A nanobody against a bacterial N-acetyltransferase

How do you hold on to a surface that is greasy in one place and charged right next door? That is the problem posed by this site on a bacterial N-acetyltransferase. Its strands expose methionine, isoleucine and leucine close to aspartates and a histidine, with a loop and a helix alongside. Covering the greasy groups releases water, but any polar group buried with them needs a new partner.

Our binder is a nanobody, and a script chooses its mutations, always building on the best design so far, which I'll call the parent sequence. Every structure and every change in binding comes from a computational model, and none is measured.

Here is the target: MPYPIHHQEEDSKGAFYVEKLGQRIAEMTYSRTNASMIIIDHTDVDESLRGEGVGRQLLDALVAWARSSGTKVLPLCPFAKAQFGKDASIRDVLV

And here is the starting nanobody: QVQLVESGGGLVQAGGSLRLSCAASGRTSGIIAAGWFRQAPGKEREFVAVVGIRSGDTDYAHSVKGRFTISRDNAKNTVYLQMNSLKPEDTAVYYCAVLNRGRGGEFHLYWGQGTQVTVSS

Predicted structure:
Amino acid sequence: MPYPIHHQEEDSKGAFYVEKLGQRIAEMTYSRTNASMIIIDHTDVDESLRGEGVGRQLLDALVAWARSSGTKVLPLCPFAKAQFGKDASIRDVLV
Amino acid sequence: QVQLVESGGGLVQAGGSLRLSCAASGRTSGIIAAGWFRQAPGKEREFVAVVGIRSGDTDYAHSVKGRFTISRDNAKNTVYLQMNSLKPEDTAVYYCAVLNRGRGGEFHLYWGQGTQVTVSS
């Protein structure tokens, strides 16, 4: 079930997220280190979305955005790190 | 709040070594990762190395792999960067950074003031 993925950044912190009834039910958050680089610091997916691939969908949206904005990514959150480890097709955005 | 103080920079000849230290103070219990970045004149700050505080996992920029080693001493809240086989292109201001999880679950990136490393040919 695809949810619209939103993107927000304020004060060098940002997130890609999914909402339901005004509440974030899944998010991938990052910290910006400079104009061209971010650190993915956390991924949280509500238990009600377990098994639907929402975490990967958030990462895919982040990767697409990183490509279009010229942003490099250091994945520190365990989920994101594992995805980059097993999928060479998205490693072009790695620092 | 976390405060970071770097030390160990200086002038060294190419091929030489330096060890940088970064001492953290303040609310250090939330620190989940620490790392080093550097900025050469006219360039953006670039990633050098990172270590996970609990996991001990490390990662390095390609340009420093095999020459630089990041380590931590959790008891002293200190992170180190051992820099070997230094090259003139390593000349930069080196910044320590920590990723801290606040009490509200928010992540914050804190930076040190920087320490100059100059590698002469």
């Amino acid at each position: 079930m695809p949810y619209p993925i939103h993107h927000q950044e304020e004060d060098s912190k940002g997130a890609f997220y999914v909402e339901k009834l005004g509440q974030r039910i899944a998010e991938m958050t990052y910290s910006r280190t400079n104009a061209s680089m971010i650190i993915i610091d956390h991924t949280d997916v509500d238990e009600s979305l377990r098994g639907e691939g929402v975490g990967r969908q958030l990462l895919d949206a982040l990767v697409a955005w990183a490509r279009s904005s010229g942003t490099k990514v250091l994945p520190l959150c365990p989920f994101a790190k594992a995805q980059f480890g097993k999928d060479a097709s998205i490693r072009d955005v790695l620092v | 709040q976390v405060q970071l103080v770097e030390s160990g920079g200086g002038l060294v000849q190419a091929g030489g070594s330096l060890r940088l230290s970064c001492a953290a103070s303040g609310r250090t219990s939330g620190i989940i990762a620490a790392g080093w970045f550097r900025q050469a004149p006219g360039k953006e700050r670039e990633f050098v190395a990172v270590v996970g505080i609990r996991s001990g996992d490390t990662d390095y920029a390609h340009s420093v792999k095999g020459r630089f080693t990041i380590s931590r001493d959790n008891a002293k809240n200190t992170v180190y960067l051992q820099m070997n086989s230094l090259k003139p292109e390593d000349t930069a201001v080196y910044y320590c950074a920590v990723l801290n999880r606040g009490r509200g679950g928010e992540f914050h990136l804190y930076w040190g003031q920087g320490t100059q490393v100059t590698v002469s040919s």

I number each chain sequentially, without an antibody numbering scheme. At the outset, the nanobody's framework residues F37 and F47 cover a patch around the target's M37. In CDR2, V50 lies against target L74 and L76, and D57 forms a salt bridge with target K81. CDR3 lays L99, F107 and L109 across the target's strands.

When D59G and R101Y are applied, binding is predicted to weaken greatly. The model can't place this mutant reliably. Yet D59 only grazes the target's L74, and R101 its H42, so the contacts don't explain the loss. The parent sequence stays.

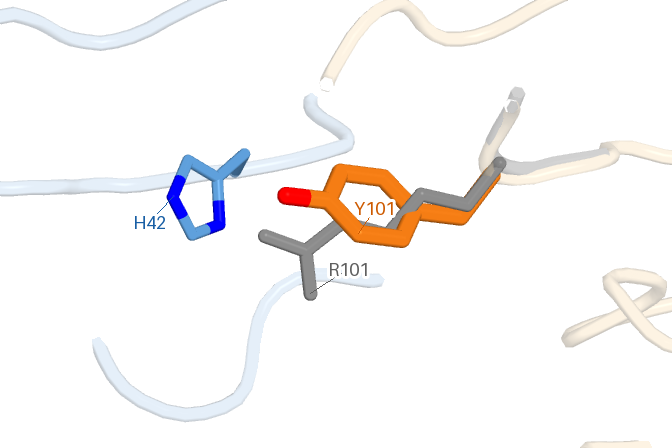
R101Y is overlaid on the parent's pose near target H42, with the old side chain gray, the new one orange and the target blue. Here and below, any dashes link polar atoms that lie close in one sampled model; the text counts only contacts that most of the models share.

In the mutant carrying F107H and L109E, the modelled bond with the target is far weaker than in the parent sequence. No dependable pose emerges. F107 normally rests on the target's D41 and H42, and L109 on its S31, T33 and I39. A glutamate at 109 would bring negative charge against that isoleucine and near D41, which may be part of the trouble. We keep neither mutation.

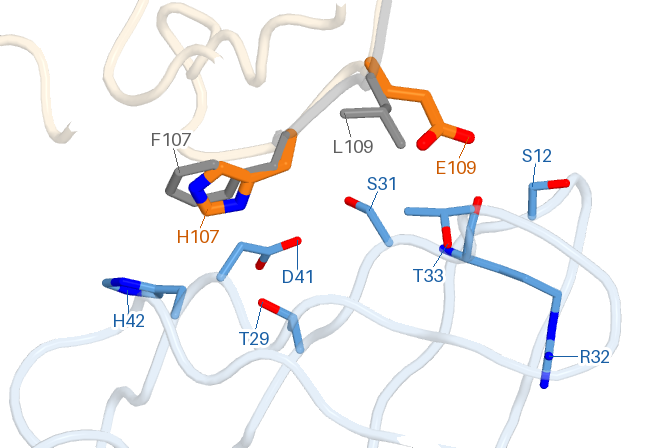
F107H and L109E are overlaid on the parent's pose, near target S31, T33, D41 and H42.

Compare L99M, F107L, H108A and L109F with the parent sequence, and predicted binding is much weaker. Again the placement is uncertain. H108 only brushes target K13, but the other three positions sit on the strands, around target I39 and D41. Their replacements are all hydrophobic, so I infer that greasiness alone isn't enough and shape may matter too. We set this mutant aside.

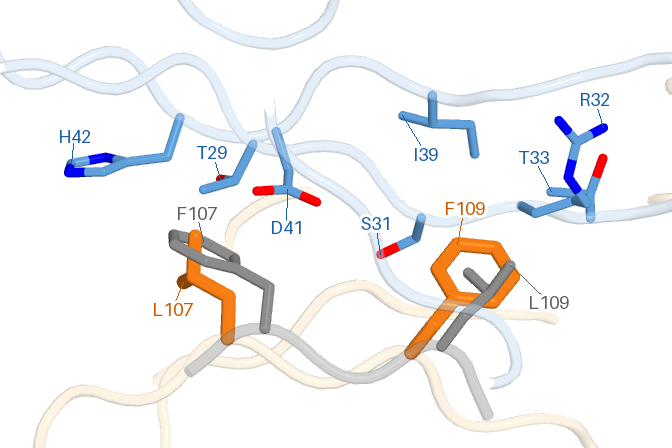
F107L and L109F are shown with target S31, T33, I39, D41 and H42.

The V50S, R101L, F107D and L109Y form of the binder is expected to grip far less tightly. With no trustworthy pose, we can only reason from the parent. Serine would offer the target's L74 and L76 less nonpolar surface than valine does, and an aspartate at 107 would face the like charge of target D41. Either could hurt, and the parent is unchanged.

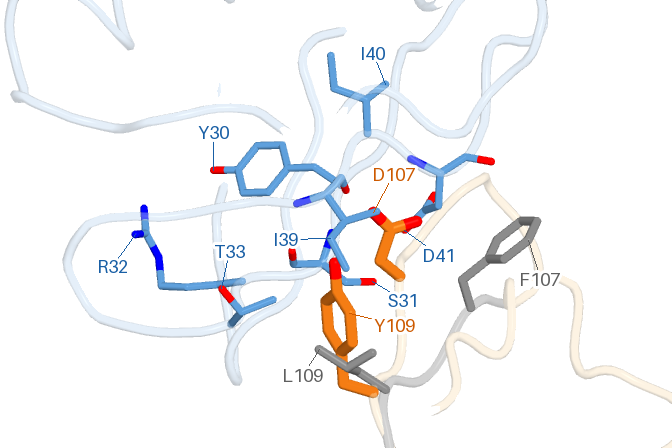
L109Y and F107D are overlaid on the parent's pose, near target S31, T33, I39 and D41.

Following A33P and F107Y, the complex shows essentially unchanged binding in the model. Proline sits more fully against the target's L76 than alanine does, while tyrosine covers the same target residues as phenylalanine, D41 and H42. Its added hydroxyl apparently finds no partner. With no clear gain, we stay with the parent.

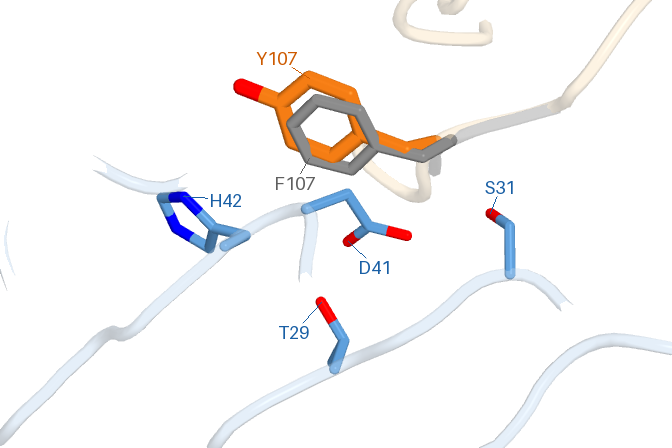
F107Y is shown with target T29, S31, D41 and H42.

With I32Y introduced, the predicted affinity rises. The isoleucine, in CDR1, has no lasting contact with the target. Tyrosine both leans on target L76 and hydrogen-bonds to its backbone. This is a single mutation, so we can give it the credit, and the likely reason is that a long ring with a polar tip suits a loop offering both grease and backbone. This mutant becomes the parent sequence.

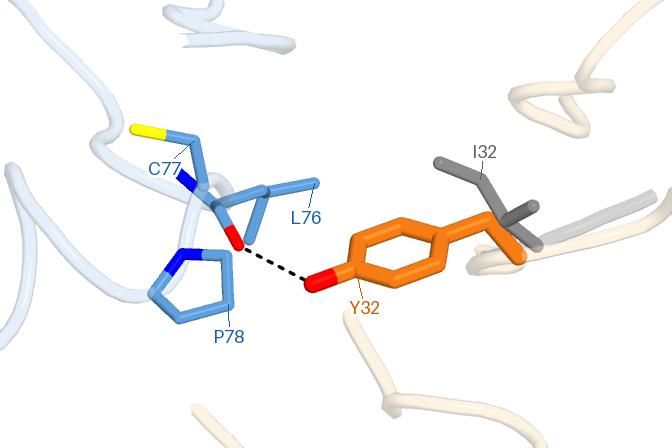
I32Y is shown with target L76, C77 and P78.

When A33S and G52Y are applied, binding should strengthen. Where alanine hardly reaches the target's L76, serine hydrogen-bonds to its backbone. Where glycine makes no steady contact, tyrosine bonds to the backbone of target P75 and lies against L76 and K81.

The pose also shifts. The nanobody's Y32 gives up its contacts with L76, and its F37 trades target M37 for I39 and L74. The gain may come from pairing up the loop's backbone, but I can't divide it between the mutations. Both go into the parent.

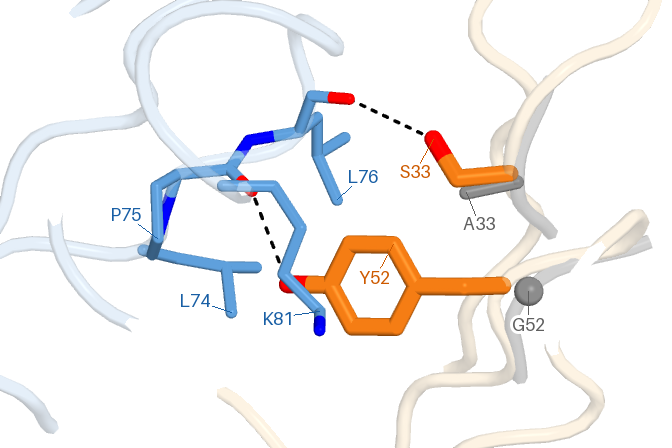
G52Y and A33S are shown with target L74, P75, L76 and K81, with the old binder overlaid on the new pose.

In the mutant with Y52W, L99Y, E106N and F107T, the computed bond with the target is far weaker than in the parent sequence. Locally, things look respectable. W52 keeps the bond to target P75, Y99 and T107 each reach the backbone of target D41, and T107 also bonds to H42. Position 106 loses only a glancing contact. The nanobody's F37 and R45 do leave target T33, so perhaps the larger rings disturb the seating, but the contacts give no clear answer. The parent stands.

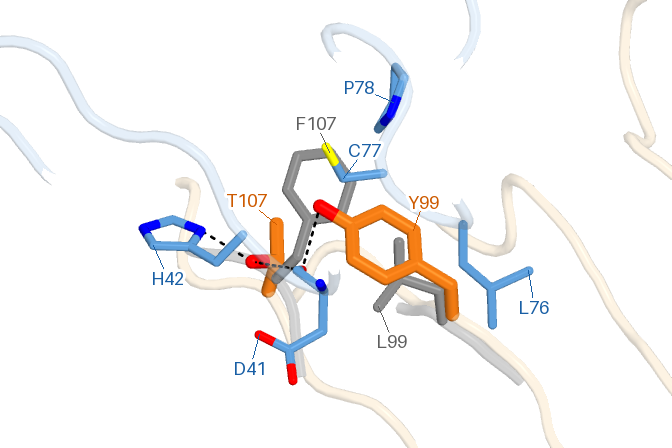
L99Y and F107T are shown with target D41, H42, L76, C77 and P78.

Set Y52F and G105L against the parent sequence, and predicted binding is much weaker. Phenylalanine still touches the target's L76 and K81, but without a hydroxyl it loses the bond to the P75 backbone. The nanobody's S33 loses its backbone bond too. Position 105 just skims target H42 before and after. I suspect the missing hydroxyl, though replacing a glycine could also strain CDR3. We discard the pair.

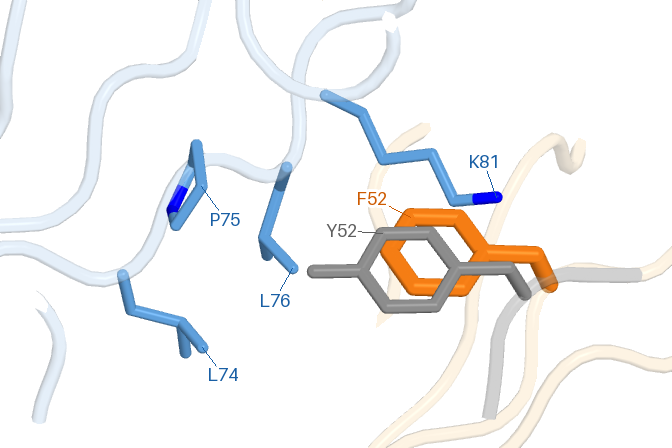
Y52F is shown with target L74, P75, L76 and K81.

The V50K, Y52D, F107N and L109Y form is predicted to grip far less tightly. The model finds no convincing pose. Lysine would put a charge where valine meets the target's L74, and the rings that cover target K81 and H42 are both gone. That is plausibly too much nonpolar contact to give up, and we keep the parent.

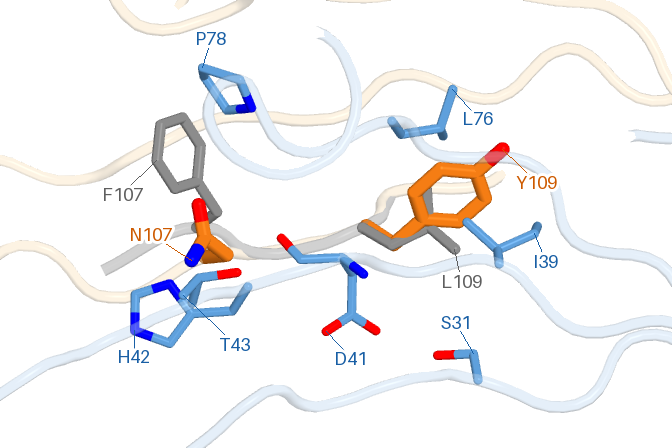
F107N and L109Y are overlaid on the parent's pose, near target I39, D41, H42 and P78.

Following I53F, G105S, F107T and H108N, the complex shows improved binding in the model. Positions 53 and 108 make no steady contact before or after. But S105 now hydrogen-bonds to the target's D44. At 107, threonine keeps the backbone bond to target H42 that phenylalanine makes in this pose, and exchanges the ring's packing for further bonds to H42 and the D41 backbone.

Small hydroxyl side chains seem to suit this polar stretch. Remember, though, that F107T also appears in a much poorer mutant, so its company matters. All four mutations enter the parent sequence.

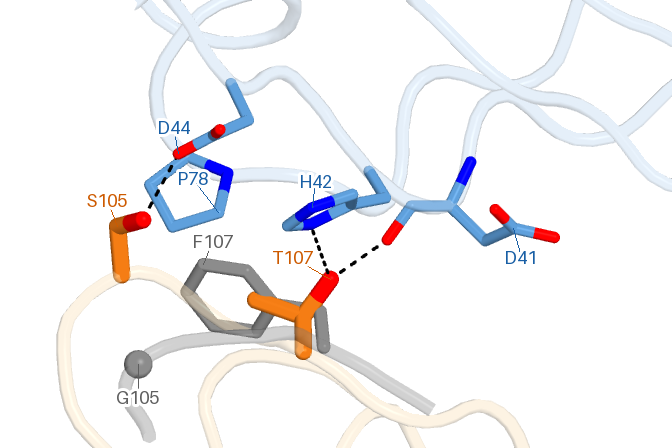
F107T and G105S are shown with target D41, H42, D44 and P78.

With Y52D, L99W, E106L and L109R introduced, the predicted affinity falls sharply. No reliable pose remains. Aspartate can't reproduce tyrosine's reach to the target's P75, and tryptophan may crowd the space L99 fills between target D41, L76 and C77. Arginine at 109 might pair with D41, but it would replace a leucine that covers target I39. None of these is kept.

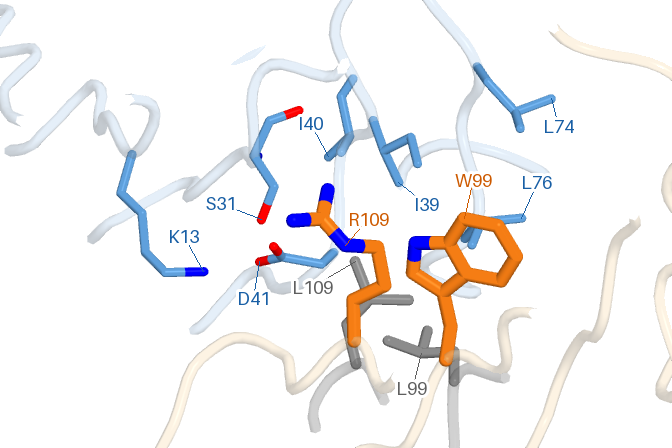
L99W and L109R are overlaid on the parent's pose, near target I39, D41, L74 and L76.

When Y32K, S33P, L99F and T107Y are applied, binding should weaken greatly. The parent's Y32 now rests on the target's P78, and lysine loses that contact. P33 still touches target L76 but can't donate a hydrogen bond. F99 exchanges target D41 and C77 for I39, and Y107 gives up threonine's bonds to D41 and H42, although it gains one to target K13. Proline and tyrosine are tolerated at 33 and 107 in the starting design, but here they displace hydrogen bonds, which may be the difference. The parent stays.

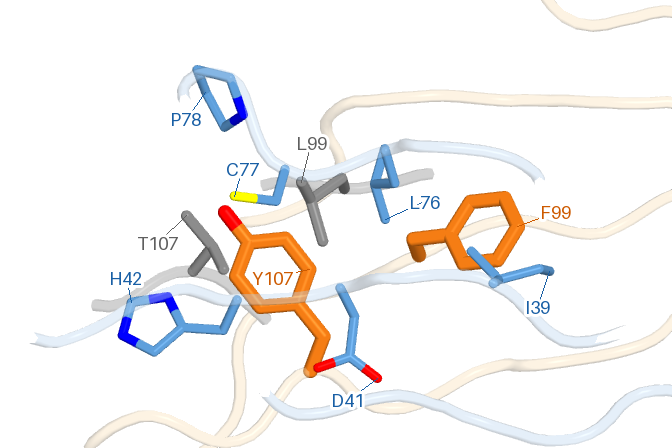
L99F and T107Y are shown with target I39, D41, H42, L76 and C77.

In the Y52S, T58A, S105P and E106P mutant, the modelled bond with the target is far weaker than in the parent sequence. Serine has a hydroxyl, but is presumably too short to reach the target's P75 from position 52. P105 loses the bond to target D44, while 58 and 106 have little contact either way. The pose shifts, and the nanobody's Y32 and S33 come away from the target as well. We drop this mutant.

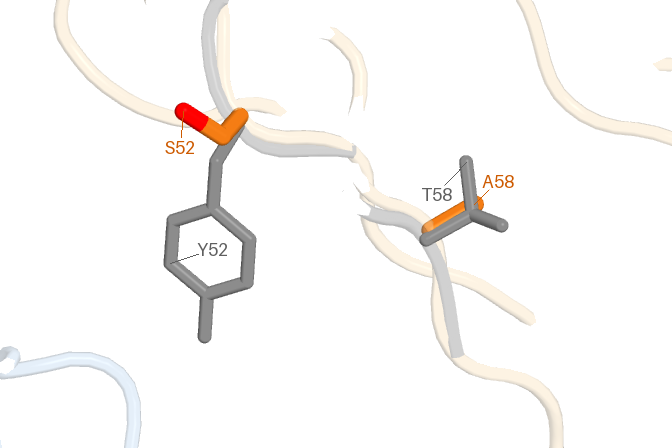
Y52S and T58A are shown with the old binder overlaid on the new pose, and no target residue is close enough to be drawn.

Compare T107I with the parent sequence, and predicted binding is much weaker. This is a clean test, since both side chains branch at the same carbon but isoleucine has no hydroxyl. It merely rests on the target's H42, and the hydrogen bonds to H42 and D41 vanish. The nanobody's S105 also lets go of target D44, suggesting that threonine helps position its neighbors in this parent. Threonine stays.

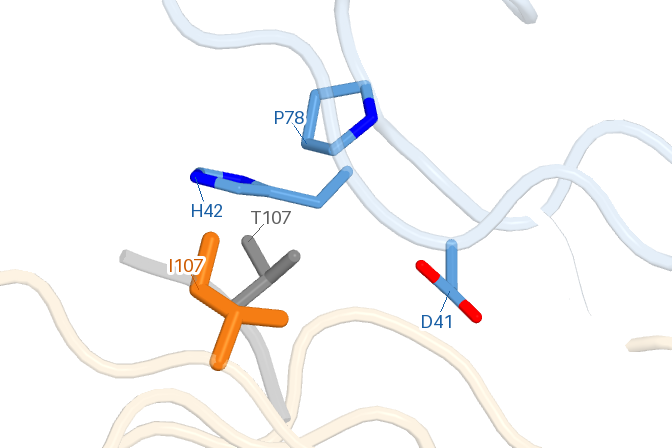
T107I is shown with target D41, H42 and P78.

The V50W, S105Y, E106S and T107Y form is expected to grip far less tightly. W50 contacts the target's L76 in place of L74, and position 106 loses a faint touch on H42. The two tyrosines forfeit the bonds to target D41, H42 and D44, probably because their hydroxyls sit too far out. A new salt bridge from the nanobody's D59 to target K81 evidently doesn't compensate, so we retain the parent.

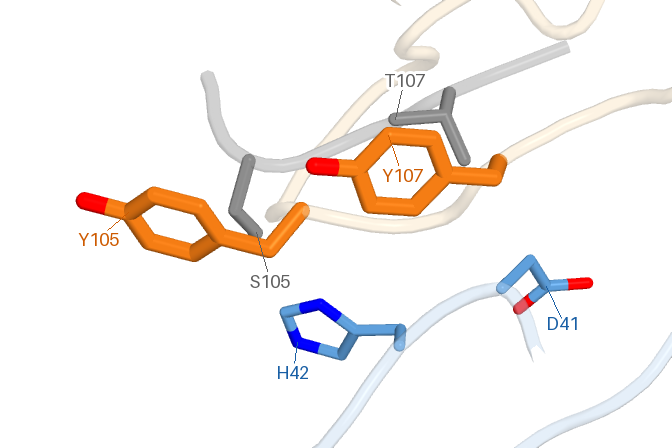
T107Y and S105Y are shown with target D41 and H42, with the old binder overlaid on the new pose.

Following Y32W and S33G, the complex shows greatly impaired binding in the model. Tryptophan still lies on the target's P78, but glycine loses serine's bond to the L76 backbone and most of its packing there. That points toward position 33, although the larger ring may contribute. Neither mutation is adopted.

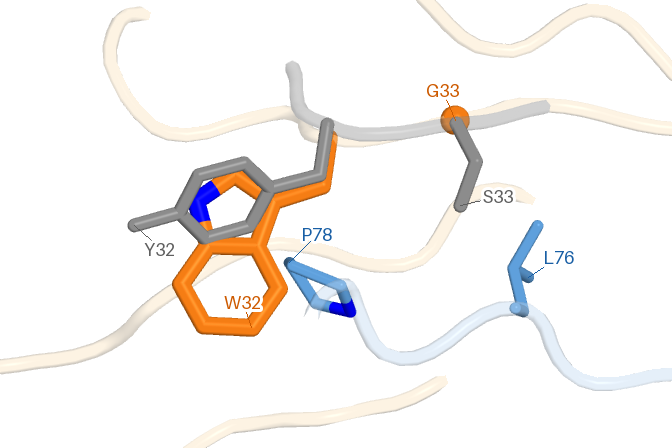
Y32W and S33G are shown with target L76 and P78.

So the best design carries I32Y, A33S, G52Y, I53F, G105S, F107T and H108N. It is predicted to bind far better than the starting nanobody, and the model is confident of its interface.

Here is its sequence: QVQLVESGGGLVQAGGSLRLSCAASGRTSGIYSAGWFRQAPGKEREFVAVVYFRSGDTDYAHSVKGRFTISRDNAKNTVYLQMNSLKPEDTAVYYCAVLNRGRGSETNLYWGQGTQVTVSS

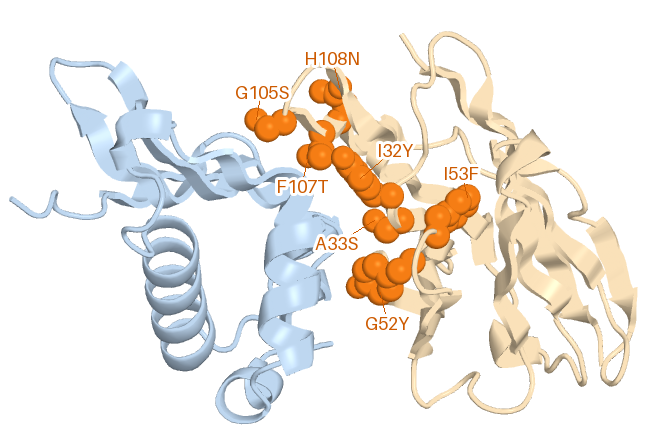
The whole final complex is shown with the target pale blue, the binder pale orange and the side chains that differ from the start as orange spheres.

What does this target want from a binder? The predictions favor a hydrophobic base with well-placed hydroxyls around it. The nanobody's F37, F47, V50, L109 and W111 cover the target's M37, I39 and L74, L99 sits between target D41 and L76, and D57 pairs with target K81. Along the target's loop and helix, they favor tyrosine at 32 to cover P78, serine at 33 to bond to the L76 backbone, and tyrosine at 52, with both the length and the hydroxyl to reach P75. Facing target D41, H42 and D44, they favor small hydrogen-bonding side chains, serine at 105 and threonine at 107.

They argue against removing those hydroxyls, and against charge or extra bulk at 50, 99 and 109, though those three positions change only alongside others. Above all, the predictions favor covering the target's nonpolar groups while giving the backbone and polar side chains beside them a partner at the right distance.